The target is a DNA-cytosine methyltransferase from Pseudomonadota.

Target sequence: MNEAARTLRRNQTDAERRLWHLLRDRRLDGWKFRRQHPVGPYVLDLYCADANMVIEIDGGQHDDDEHRKHDEKRTDYLASQGLKVMRFWNNEVMENTTGVLETIREALGPSPQPSPRERGEGEGRCT

Starting antibody Fv (chains H: and L:, each numbered sequentially): VH: EVQLLESGGGLVQPGGSLRLSCAASGFKVKYYPMAWVRQAPGKGLEWVSLLRPSGNKAYYADSVKGRFTISRDNSKNTLFLQMNRLRVEDTAVYFCVRAFGHPGMGFSLWGRGTLVTVSS VL: DIQMTQSPSTLSASVGDRVTMTCRASQTIYRYLAWYQQKPGKAPKLLIYQASFLYSGIPSRFSGSGSGTEFTLTISSLQPDDVATYYCQQDRGSPTFGLGTKVEIK

The two are predicted to dock like this:
């Protein structure tokens, strides 16, 4: 783990911590997520290699054109690497945690073959 | 199973009102952005309105703003569209849809639609 | 509003053919584009989101590409079940849809 990733872990928002708690240890249908994963010039909030999925938490909405252009360039880069990006607002994670998880589950699709213990934790798997 | 079922469409005169309902099953409407999309006969698709789950913020297409009101009843797991001062150009099949939260994710679940005809 | 222009309006091809259709935005929408399939009398079905990512349960013969103002939906080997009208949709701003490409089998 490089120094940049270590620093970002220390500065993690409450929303990122809440979502990590729900995703860590294969808690969502057996999918393995990692935090603060570096890819090219970027460090990803949450990352699932098996699904080629990145989850980003946007703390504090900025609507200016320059902030939007940066976010869109980041997404274009990650897409060029075969990575799909799901973004959620900080308040969306905090106020609608269940909806965020169900949205992630839908985007993940059929799970890998999880252990029986892991498979017993989720509803809606195997759709 | 996950599905959406619209009702409340029908024939109405210009200037009239209708209330559309959308019953959701297999998920809770309170957790998702919900929207209405319409399709005039033989025409393409037009977004009408969206209701966010957080803060209950509602958004409207300019063509319906001030005339239509989107709302939900979480205890009945039902989305509504109150349509007032209807015009002939509001004639369409109205679809209830479930969206992803973030832009660019699309409308992932669609109901069967309900027909609204505005005619003298 | 951002205008979405689809072409061709109608496309005829044989089973097994690779077919492509395009969608052009009047201004950049980056990757904020989705593709839908609609069969007569049915609701649209989401195929592709963020220009290139396959929605869950959609056959891998469907693919999307593009960014900015020009986007393509490809069906690598047309099947009879793919006879439908295809719509693109942006939501960089208020959502708008293209007029559709109708795909038919010869």
């Amino acid at each position: 783990m490089n120094e940049a990733a270590r620093t970002l872990r220390r500065n993690q928002t409450d929303a990122e911590r809440r979502l990590w708690h729900l995703l860590r240890d294969r808690r969502l249908d057996g999918w393995k997520f990692r935090r603060q994963h570096p890819v090219g010039p970027y460090v990803l909030d949450l990352y699932c290699a098996d699904a080629n999925m990145v989850i980003e938490i946007d703390g504090g909405q900025h609507d200016d054109d320059e902030h939007r252009k940066h976010d869109e360039k980041r997404t274009d880069y990650l897409a060029s690497q075969g990575l799909k990006v799901m973004r959620f607002w900080n308040n969306e994670v905090m106020e609608n945690t269940t909806g965020v998880l169900e949205t992630i589950r839908e985007a993940l699709g059929p799970s890998p073959q999880p252990s029986p213990r892991e498979r017993g934790e989720g509803e809606g798997r195997c759709t | 199973e996950v599905q959406l079922l619209e009702s409340g469409g029908g024939l109405v005169q210009p200037g009239g009102s209708l209330r559309l309902s959308c019953a959701a099953s297999g998920f809770k409407v309170k957790y998702y952005p919900m929207a209405w999309v319409r399709q005039a006969p033989g025409k393409g698709l037009e977004w009408v309105s969206l209701l966010r789950p957080s803060g209950n913020k509602a958004y409207y297409a300019d063509s319906v703003k001030g005339r239509f009101t989107i709302s939900r009843d979480n205890s009945k797991n039902t989305l509504f569209l109150q349509m007032n001062r209807l015009r002939v150009e509001d004639t369409a099949v109205y679809f209830c849809v479930r969206a992803f939260g973030h832009p660019g994710m699309g409308f992932s679940l669609w109901g069967r639609g309900t027909l609204v005809t505005v005619s003298s | 509003d951002i205008q979405m222009t689809q072409s061709p309006s109608t496309l005829s091809a044989s089973v097994g053919d690779r077919v492509t259709m395009t969608c052009r935005a009047s201004q950049t929408i980056y990757r904020y584009l989705a593709w839908y399939q609609q069969k007569p009398g049915k609701a649209p079905k989401l195929l592709i989101y963020q220009a290139s990512f396959l929605y869950s349960g959609i056959p891998s013969r469907f693919s999307g590409s593009g960014s900015g103002t020009e986007f393509t939906l490809t069906i690598s080997s047309l099947q009879p079940d793919d006879v439908a009208t295809y719509y693109c949709q942006q939501d960089r701003g208020s959502p708008t849809f293209g007029l559709g490409t109708k795909v038919e089998i010869k």

All structures and binding outcomes here are computed predictions, not measurements.

The first step puts glutamate in place of H:Tyr32 and histidine in place of L:Tyr55. H:Tyr32 grazes target Asn96, Glu102 and Thr103, and L:Tyr55 grazes Glu106. This variant is predicted to lose a great deal of affinity, so the start remains the current lead. It has no reliable modelled pose, though repulsion between H:Glu32 and the nearby target glutamates is a plausible contributor.

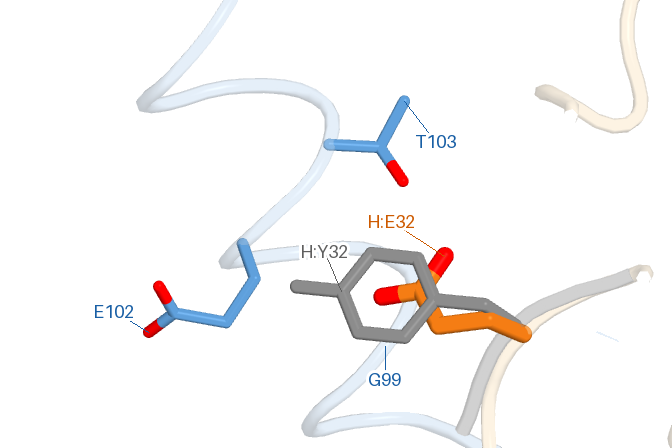
Glutamate (orange) in place of H:Tyr32 (gray), overlaid on the earlier pose, with target Gly99, Glu102 and Thr103 in blue. In every panel, a dashed line is a polar contact in that particular model; the discussion ignores those that don't recur across predictions.

Next comes arginine in place of H:Phe100, whose ring rests against target Thr103 and Glu106. The flag on this mutation is a predicted no-op for affinity, and it is not kept. The arginine forms a salt bridge with Glu106, which may just repay the lost ring packing.

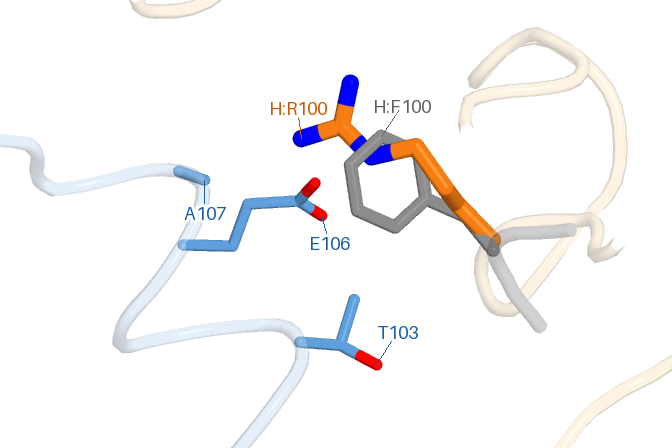
Arginine in place of H:Phe100, beside target Thr103, Glu106 and Ala107.

Tyrosine in place of H:Lys30 is paired with asparagine in place of L:Phe53. The lysine only brushes target Asn96, while the phenylalanine lies across Ala79, Leu83 and Lys84. If the binder takes on both, its engagement is expected to be impaired, so the current lead stands. No dependable pose emerges, but a small polar amide is probably a poor substitute for a ring on that largely nonpolar patch.

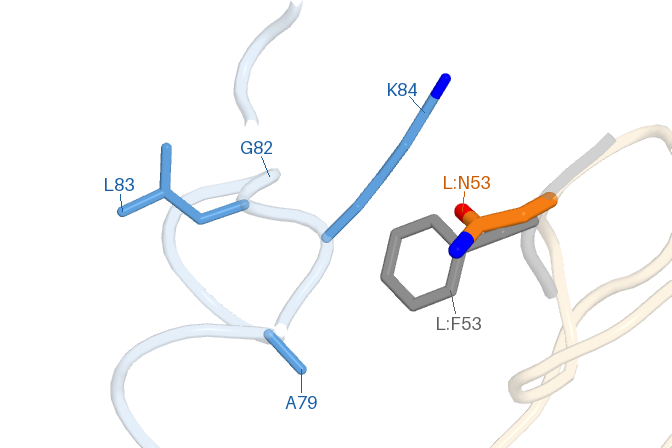
Asparagine in place of L:Phe53, with target Ala79, Gly82, Leu83 and Lys84.

Let's talk about lysine in place of H:Tyr32 with serine in place of L:Tyr30. The first tyrosine skims target Asn96, Glu102 and Thr103, and the second leans on Glu72. The pair helps predicted binding and becomes the current lead.

H:Lys32 hydrogen-bonds to Thr103 and forms a salt bridge with Glu106, while L:Ser30 still touches Glu72. New hydrogen bonds also join the H:Phe100 backbone to Thr103, H:Ser108 to Glu106 and L:Tyr49 to Lys84, although H:Tyr31 leaves Gly99. A positive charge facing an acidic helix is the likeliest explanation, but the serine may share the credit.

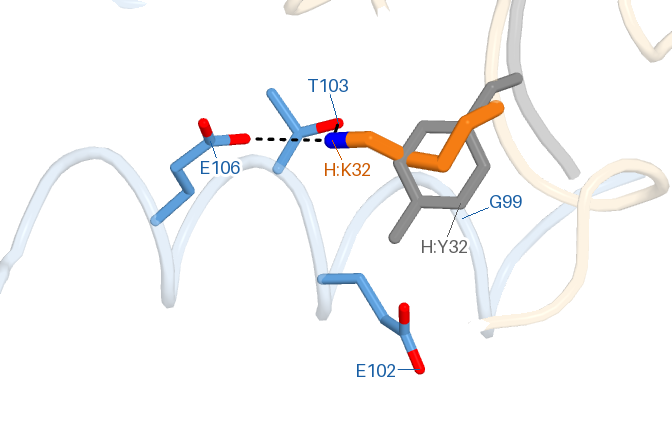
Lysine in place of H:Tyr32, with target Gly99, Glu102, Thr103 and Glu106.

The following step puts tyrosine in place of both H:His102 and L:Arg92. The histidine sits against target Arg87 and hydrogen-bonds to its backbone. The arginine pairs with Glu72 and makes a backbone hydrogen bond to Arg68, close to that residue's like charge. There is reason to expect binding that is neither stronger nor weaker, and neither mutation is kept. H:Tyr102 only skims Arg87 and Trp89, and L:Tyr92 hardly reaches Glu72. Relief of the repulsion and a new hydrogen bond from H:Ser54 to Glu92 may offset the losses.

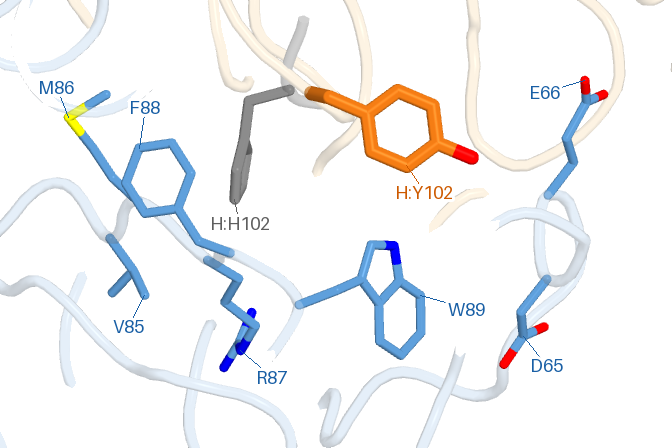
Tyrosine in place of H:His102, near target Met86, Arg87, Phe88 and Trp89.

Now take leucine in place of L:Phe53 and valine in place of L:Tyr55. The phenylalanine covers target Ala79, Leu83 and Lys84, and in the current lead the tyrosine hydrogen-bonds to Glu106. Together the mutations make predicted binding weaker and are dropped. Leucine reaches only Lys84, valine makes no lasting contact, and H:Phe100 and H:His102 lose their hydrogen bonds. Smaller aliphatic side chains seem unable to span what the rings do.

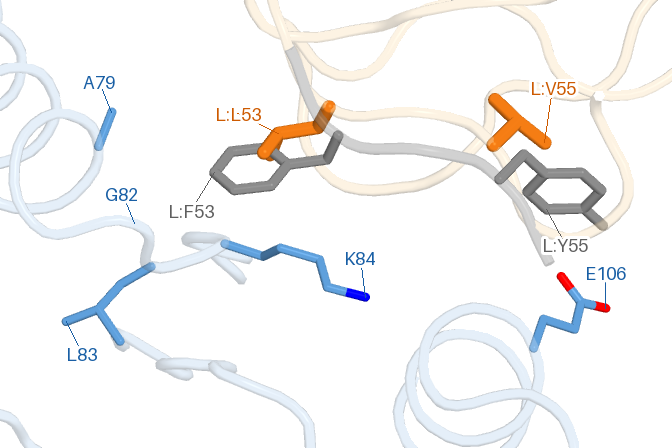
Leucine and valine in place of L:Phe53 and L:Tyr55, with target Ala79, Leu83, Lys84 and Glu106.

Asparagine in place of H:Tyr31 comes with tryptophan in place of L:Tyr55. H:Tyr31 touches target Thr98 and bonds to Asn96 through its own backbone, while L:Tyr55 bonds to Glu106. This variant loses computed affinity and is set aside. Asparagine keeps both contacts, whereas tryptophan lies against Glu106 and Ala107 without the hydrogen bond. That loss, along with bonds lost at H:Phe100 and H:His102, may outweigh a new one from the H:Gly101 backbone to Trp89.

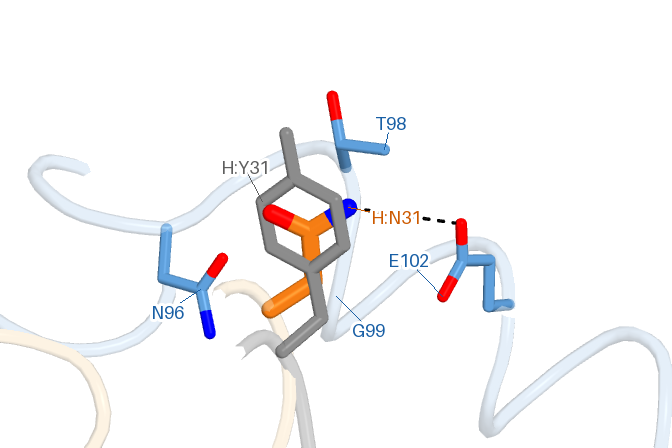
Asparagine in place of H:Tyr31, with target Asn96, Thr98, Gly99 and Glu102.

Next are valine in place of H:Ser54, which just reaches target Asn96, and lysine in place of H:Pro103, which has no stable contact. The flag here is a predicted affinity gain, and both enter the current lead. Valine nestles against Glu95 and Asn96, H:His102 picks up Trp89, and the lysine finds no steady partner. The branched valine plausibly fills space that serine leaves open, but removing a proline could also let the H:His102 loop settle differently.

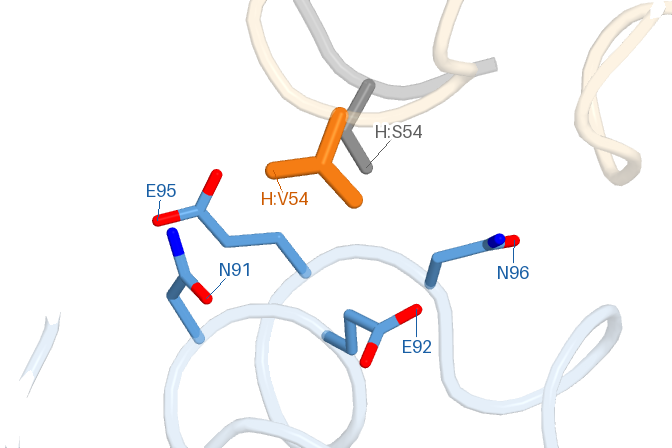
Valine in place of H:Ser54, with target Asn91, Glu92, Glu95 and Asn96.

Another step puts glutamate in place of H:Arg52 and tyrosine in place of H:His102. The arginine grazes target Trp89. The histidine now lies along Arg87, Phe88 and Trp89, hydrogen-bonding to Glu92 and the Arg87 backbone. If the binder takes on this pair, its modelled engagement is preserved, and the current lead stays. Glutamate makes no persistent contact and tyrosine touches only Arg87, so the contacts don't explain the tolerance.

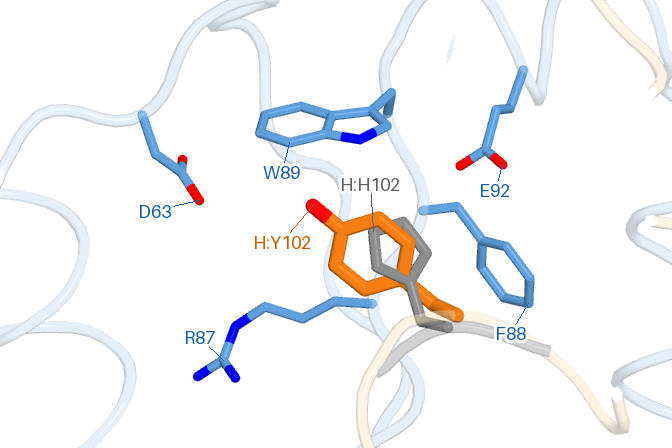
Tyrosine in place of H:His102, with target Arg87, Phe88, Trp89 and Glu92.

Let's look at asparagine in place of H:Val54 and lysine in place of H:Ser108. The valine sits against target Glu95 and Asn96, and the serine hydrogen-bonds to Glu106. The combination badly hurts predicted binding and is discarded. Without a trustworthy pose the reason is a guess: lysine may be too long for the crowded space around Glu106 despite its charge, or asparagine may forfeit valine's packing.

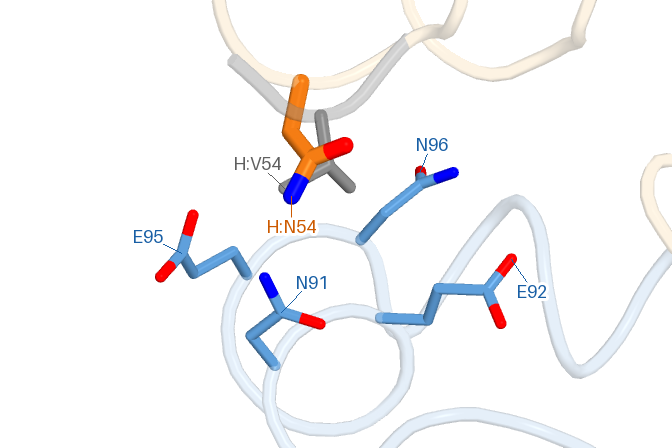
Asparagine in place of H:Val54, overlaid on the earlier pose, with target Glu92, Glu95 and Asn96.

Glycine in place of L:Ser30 accompanies arginine in place of L:Tyr55. The serine contacts target Glu72, and the tyrosine both lies against Glu106 and bonds to it. There is reason to expect weaker binding, so neither is carried forward. Both new residues only brush those glutamates. Arginine forms no salt bridge, which suggests that opposite charge cannot replace a well-placed phenol, though glycine's flexibility could also cost something.

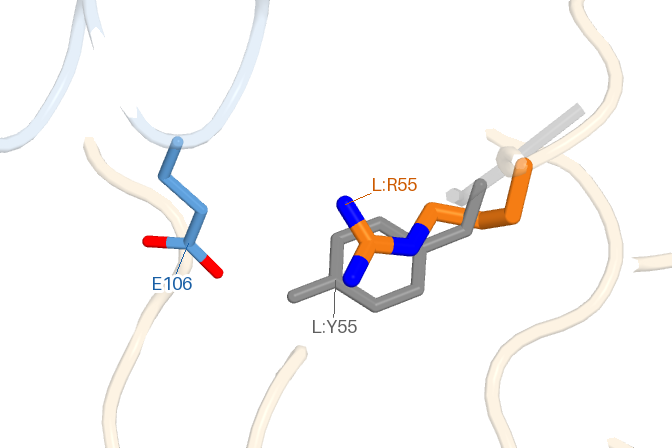
Arginine in place of L:Tyr55, beside target Glu106.

Then come serine in place of H:Met105 and asparagine in place of L:Phe53. The methionine rests on target Met86, and the ring spans Ala79, Gly82, Leu83 and Lys84. These mutations make computed binding much weaker, leaving the current lead unchanged. Serine loses Met86, asparagine retains only Lys84, and the binder shifts, with H:Val54 leaving Asn96 and H:His102 leaving Arg87. Removing two hydrophobic supports at once probably loosens the whole interface.

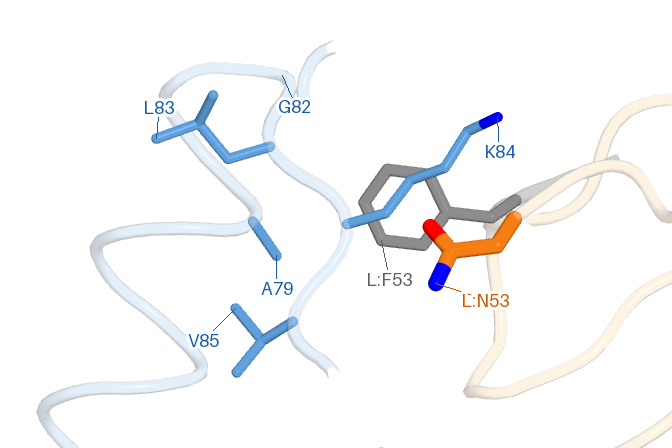
Asparagine in place of L:Phe53, with target Ala79, Gly82, Leu83, Lys84 and Val85.

The next step is arginine in place of H:Lys32, which in the current lead hydrogen-bonds to target Thr103. The arginine variant gains predicted affinity and becomes the current lead. It lies against Glu102 and forms salt bridges with both Glu102 and Glu106, while H:His102 adds packing against Glu92. The credit belongs to this one mutation, probably because the broad guanidinium group can reach two carboxylates a helical turn apart.

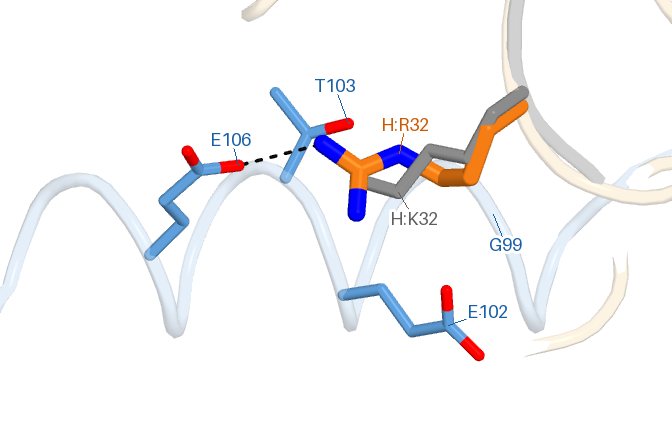
Arginine in place of H:Lys32, with target Gly99, Glu102, Thr103 and Glu106.

Leucine in place of H:Pro53 is combined with isoleucine in place of L:Gln50. The proline lightly touches target Asn96, and the glutamine hydrogen-bonds to the backbone of Val85. The flag on this pair is a predicted affinity loss, and it is not kept. Leucine adds no contact, isoleucine merely skims Lys84 and Val85, and H:Val54 slips off Asn96. Isoleucine's side chain cannot hydrogen-bond to the strand, a likely cost, although losing the proline may matter too.

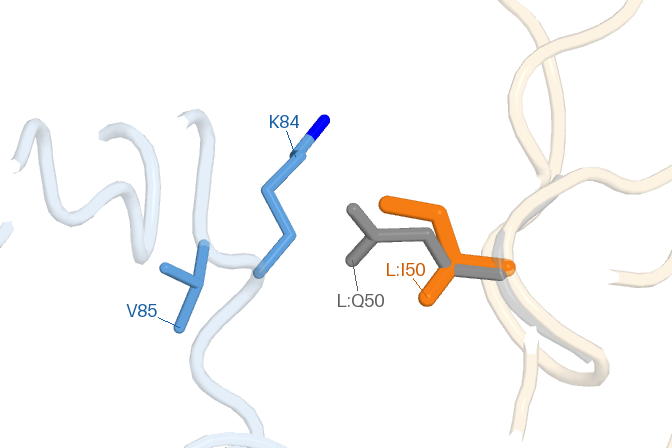
Isoleucine in place of L:Gln50, with target Lys84 and Val85.

Now consider threonine in place of H:Tyr31, which contacts target Asn96 and Thr98, and glutamate in place of L:Phe53, which covers the patch around Ala79 and Leu83. If the binder takes on both, its engagement is expected to suffer, so the current lead holds. Threonine keeps the old contacts and adds a hydrogen bond to Glu102, but glutamate touches only Lys84, without a salt bridge. The uncovered patch is the likelier culprit, in line with the other replacements of L:Phe53.

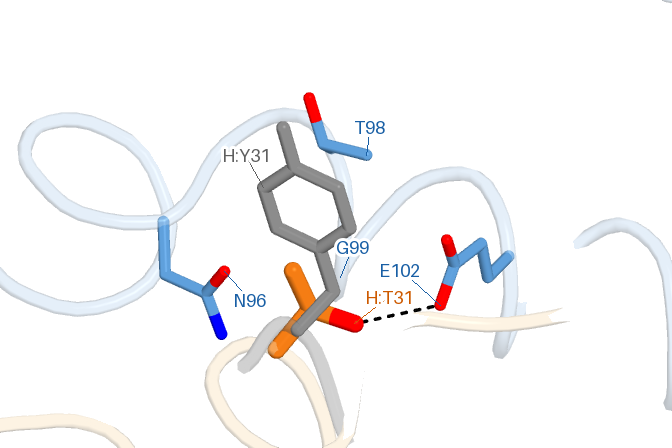
Threonine in place of H:Tyr31, with target Asn96, Thr98, Gly99 and Glu102.

Let's turn to tyrosine in place of H:Arg32 and histidine in place of H:Arg98. Both arginines form salt bridges with target Glu106, and H:Arg32 also pairs with Glu102. The change severely hurts modelled binding and is dropped. Both replacements make only glancing contact, and H:His102 loses Phe88 and Glu92. A new salt bridge from H:Lys103 to Asp58 apparently cannot make up for leaving the acidic helix without its positive partners.

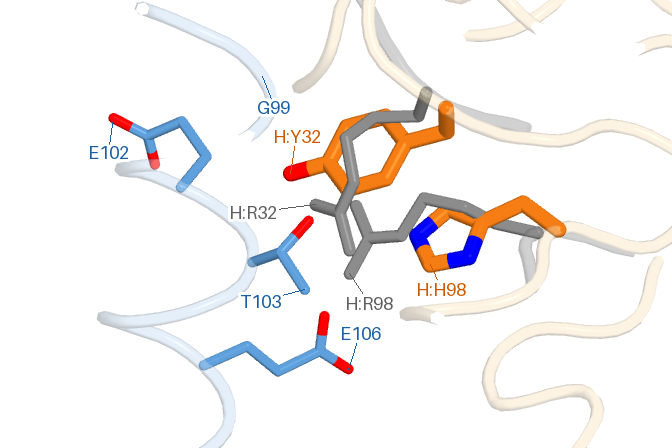
Tyrosine and histidine in place of H:Arg32 and H:Arg98, with target Glu102, Thr103 and Glu106.

Tyrosine in place of L:Arg92 is then tried alone. The arginine pairs with target Glu72 while pressing against the like-charged Arg68. There is reason to expect about the same binding, so the arginine stays. Tyrosine hydrogen-bonds to both residues, plausibly an even trade for a salt bridge that comes with repulsion.

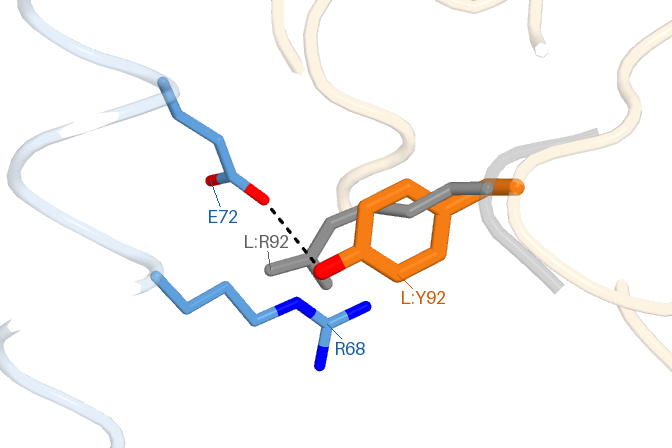
Tyrosine in place of L:Arg92, with target Arg68 and Glu72.

The best design overall differs from the start by arginine in place of H:Tyr32, valine in place of H:Ser54, lysine in place of H:Pro103 and serine in place of L:Tyr30. It is predicted to bind far better than the start, with a confidently modelled interface.

Its sequence: VH: EVQLLESGGGLVQPGGSLRLSCAASGFKVKYRPMAWVRQAPGKGLEWVSLLRPVGNKAYYADSVKGRFTISRDNSKNTLFLQMNRLRVEDTAVYFCVRAFGHKGMGFSLWGRGTLVTVSS VL: DIQMTQSPSTLSASVGDRVTMTCRASQTISRYLAWYQQKPGKAPKLLIYQASFLYSGIPSRFSGSGSGTEFTLTISSLQPDDVATYYCQQDRGSPTFGLGTKVEIK

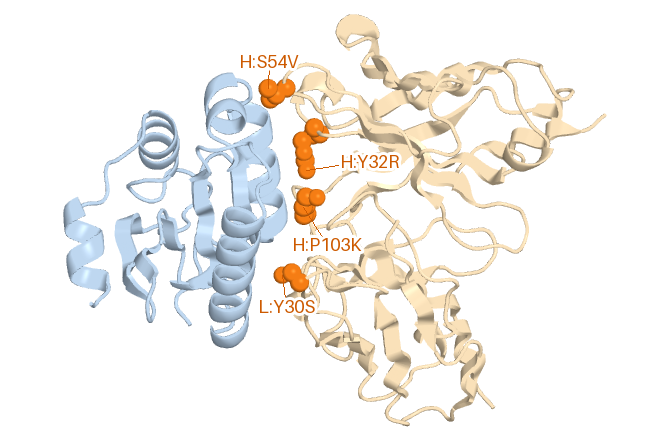
The final complex, with the target pale blue, the binder pale orange and the side chains that differ from the start as orange spheres.

Against this target, the predictions favor well-placed positive charge facing the helix that carries Glu102 and Glu106. Arginine at H:32 has the clearest support, working alongside H:Arg98. Around them, keep the neutral hydrogen-bond donors L:Tyr55 and H:Ser108, since variants with a positive charge at either position fare worse.

They also favor an aromatic ring at L:53 over target Ala79, Leu83 and Lys84, methionine at H:105 against Met86, a compact hydrophobe at H:54 beside Glu95 and Asn96, and glutamine at L:50 for the Val85 backbone. These preferences come from paired mutations, so they are less certain. H:100, H:102 and L:92 tolerate the replacements tried. Avoid an acid at H:32, stripping the arginines that face the helix, and swapping the hydrophobic supports for smaller or polar side chains.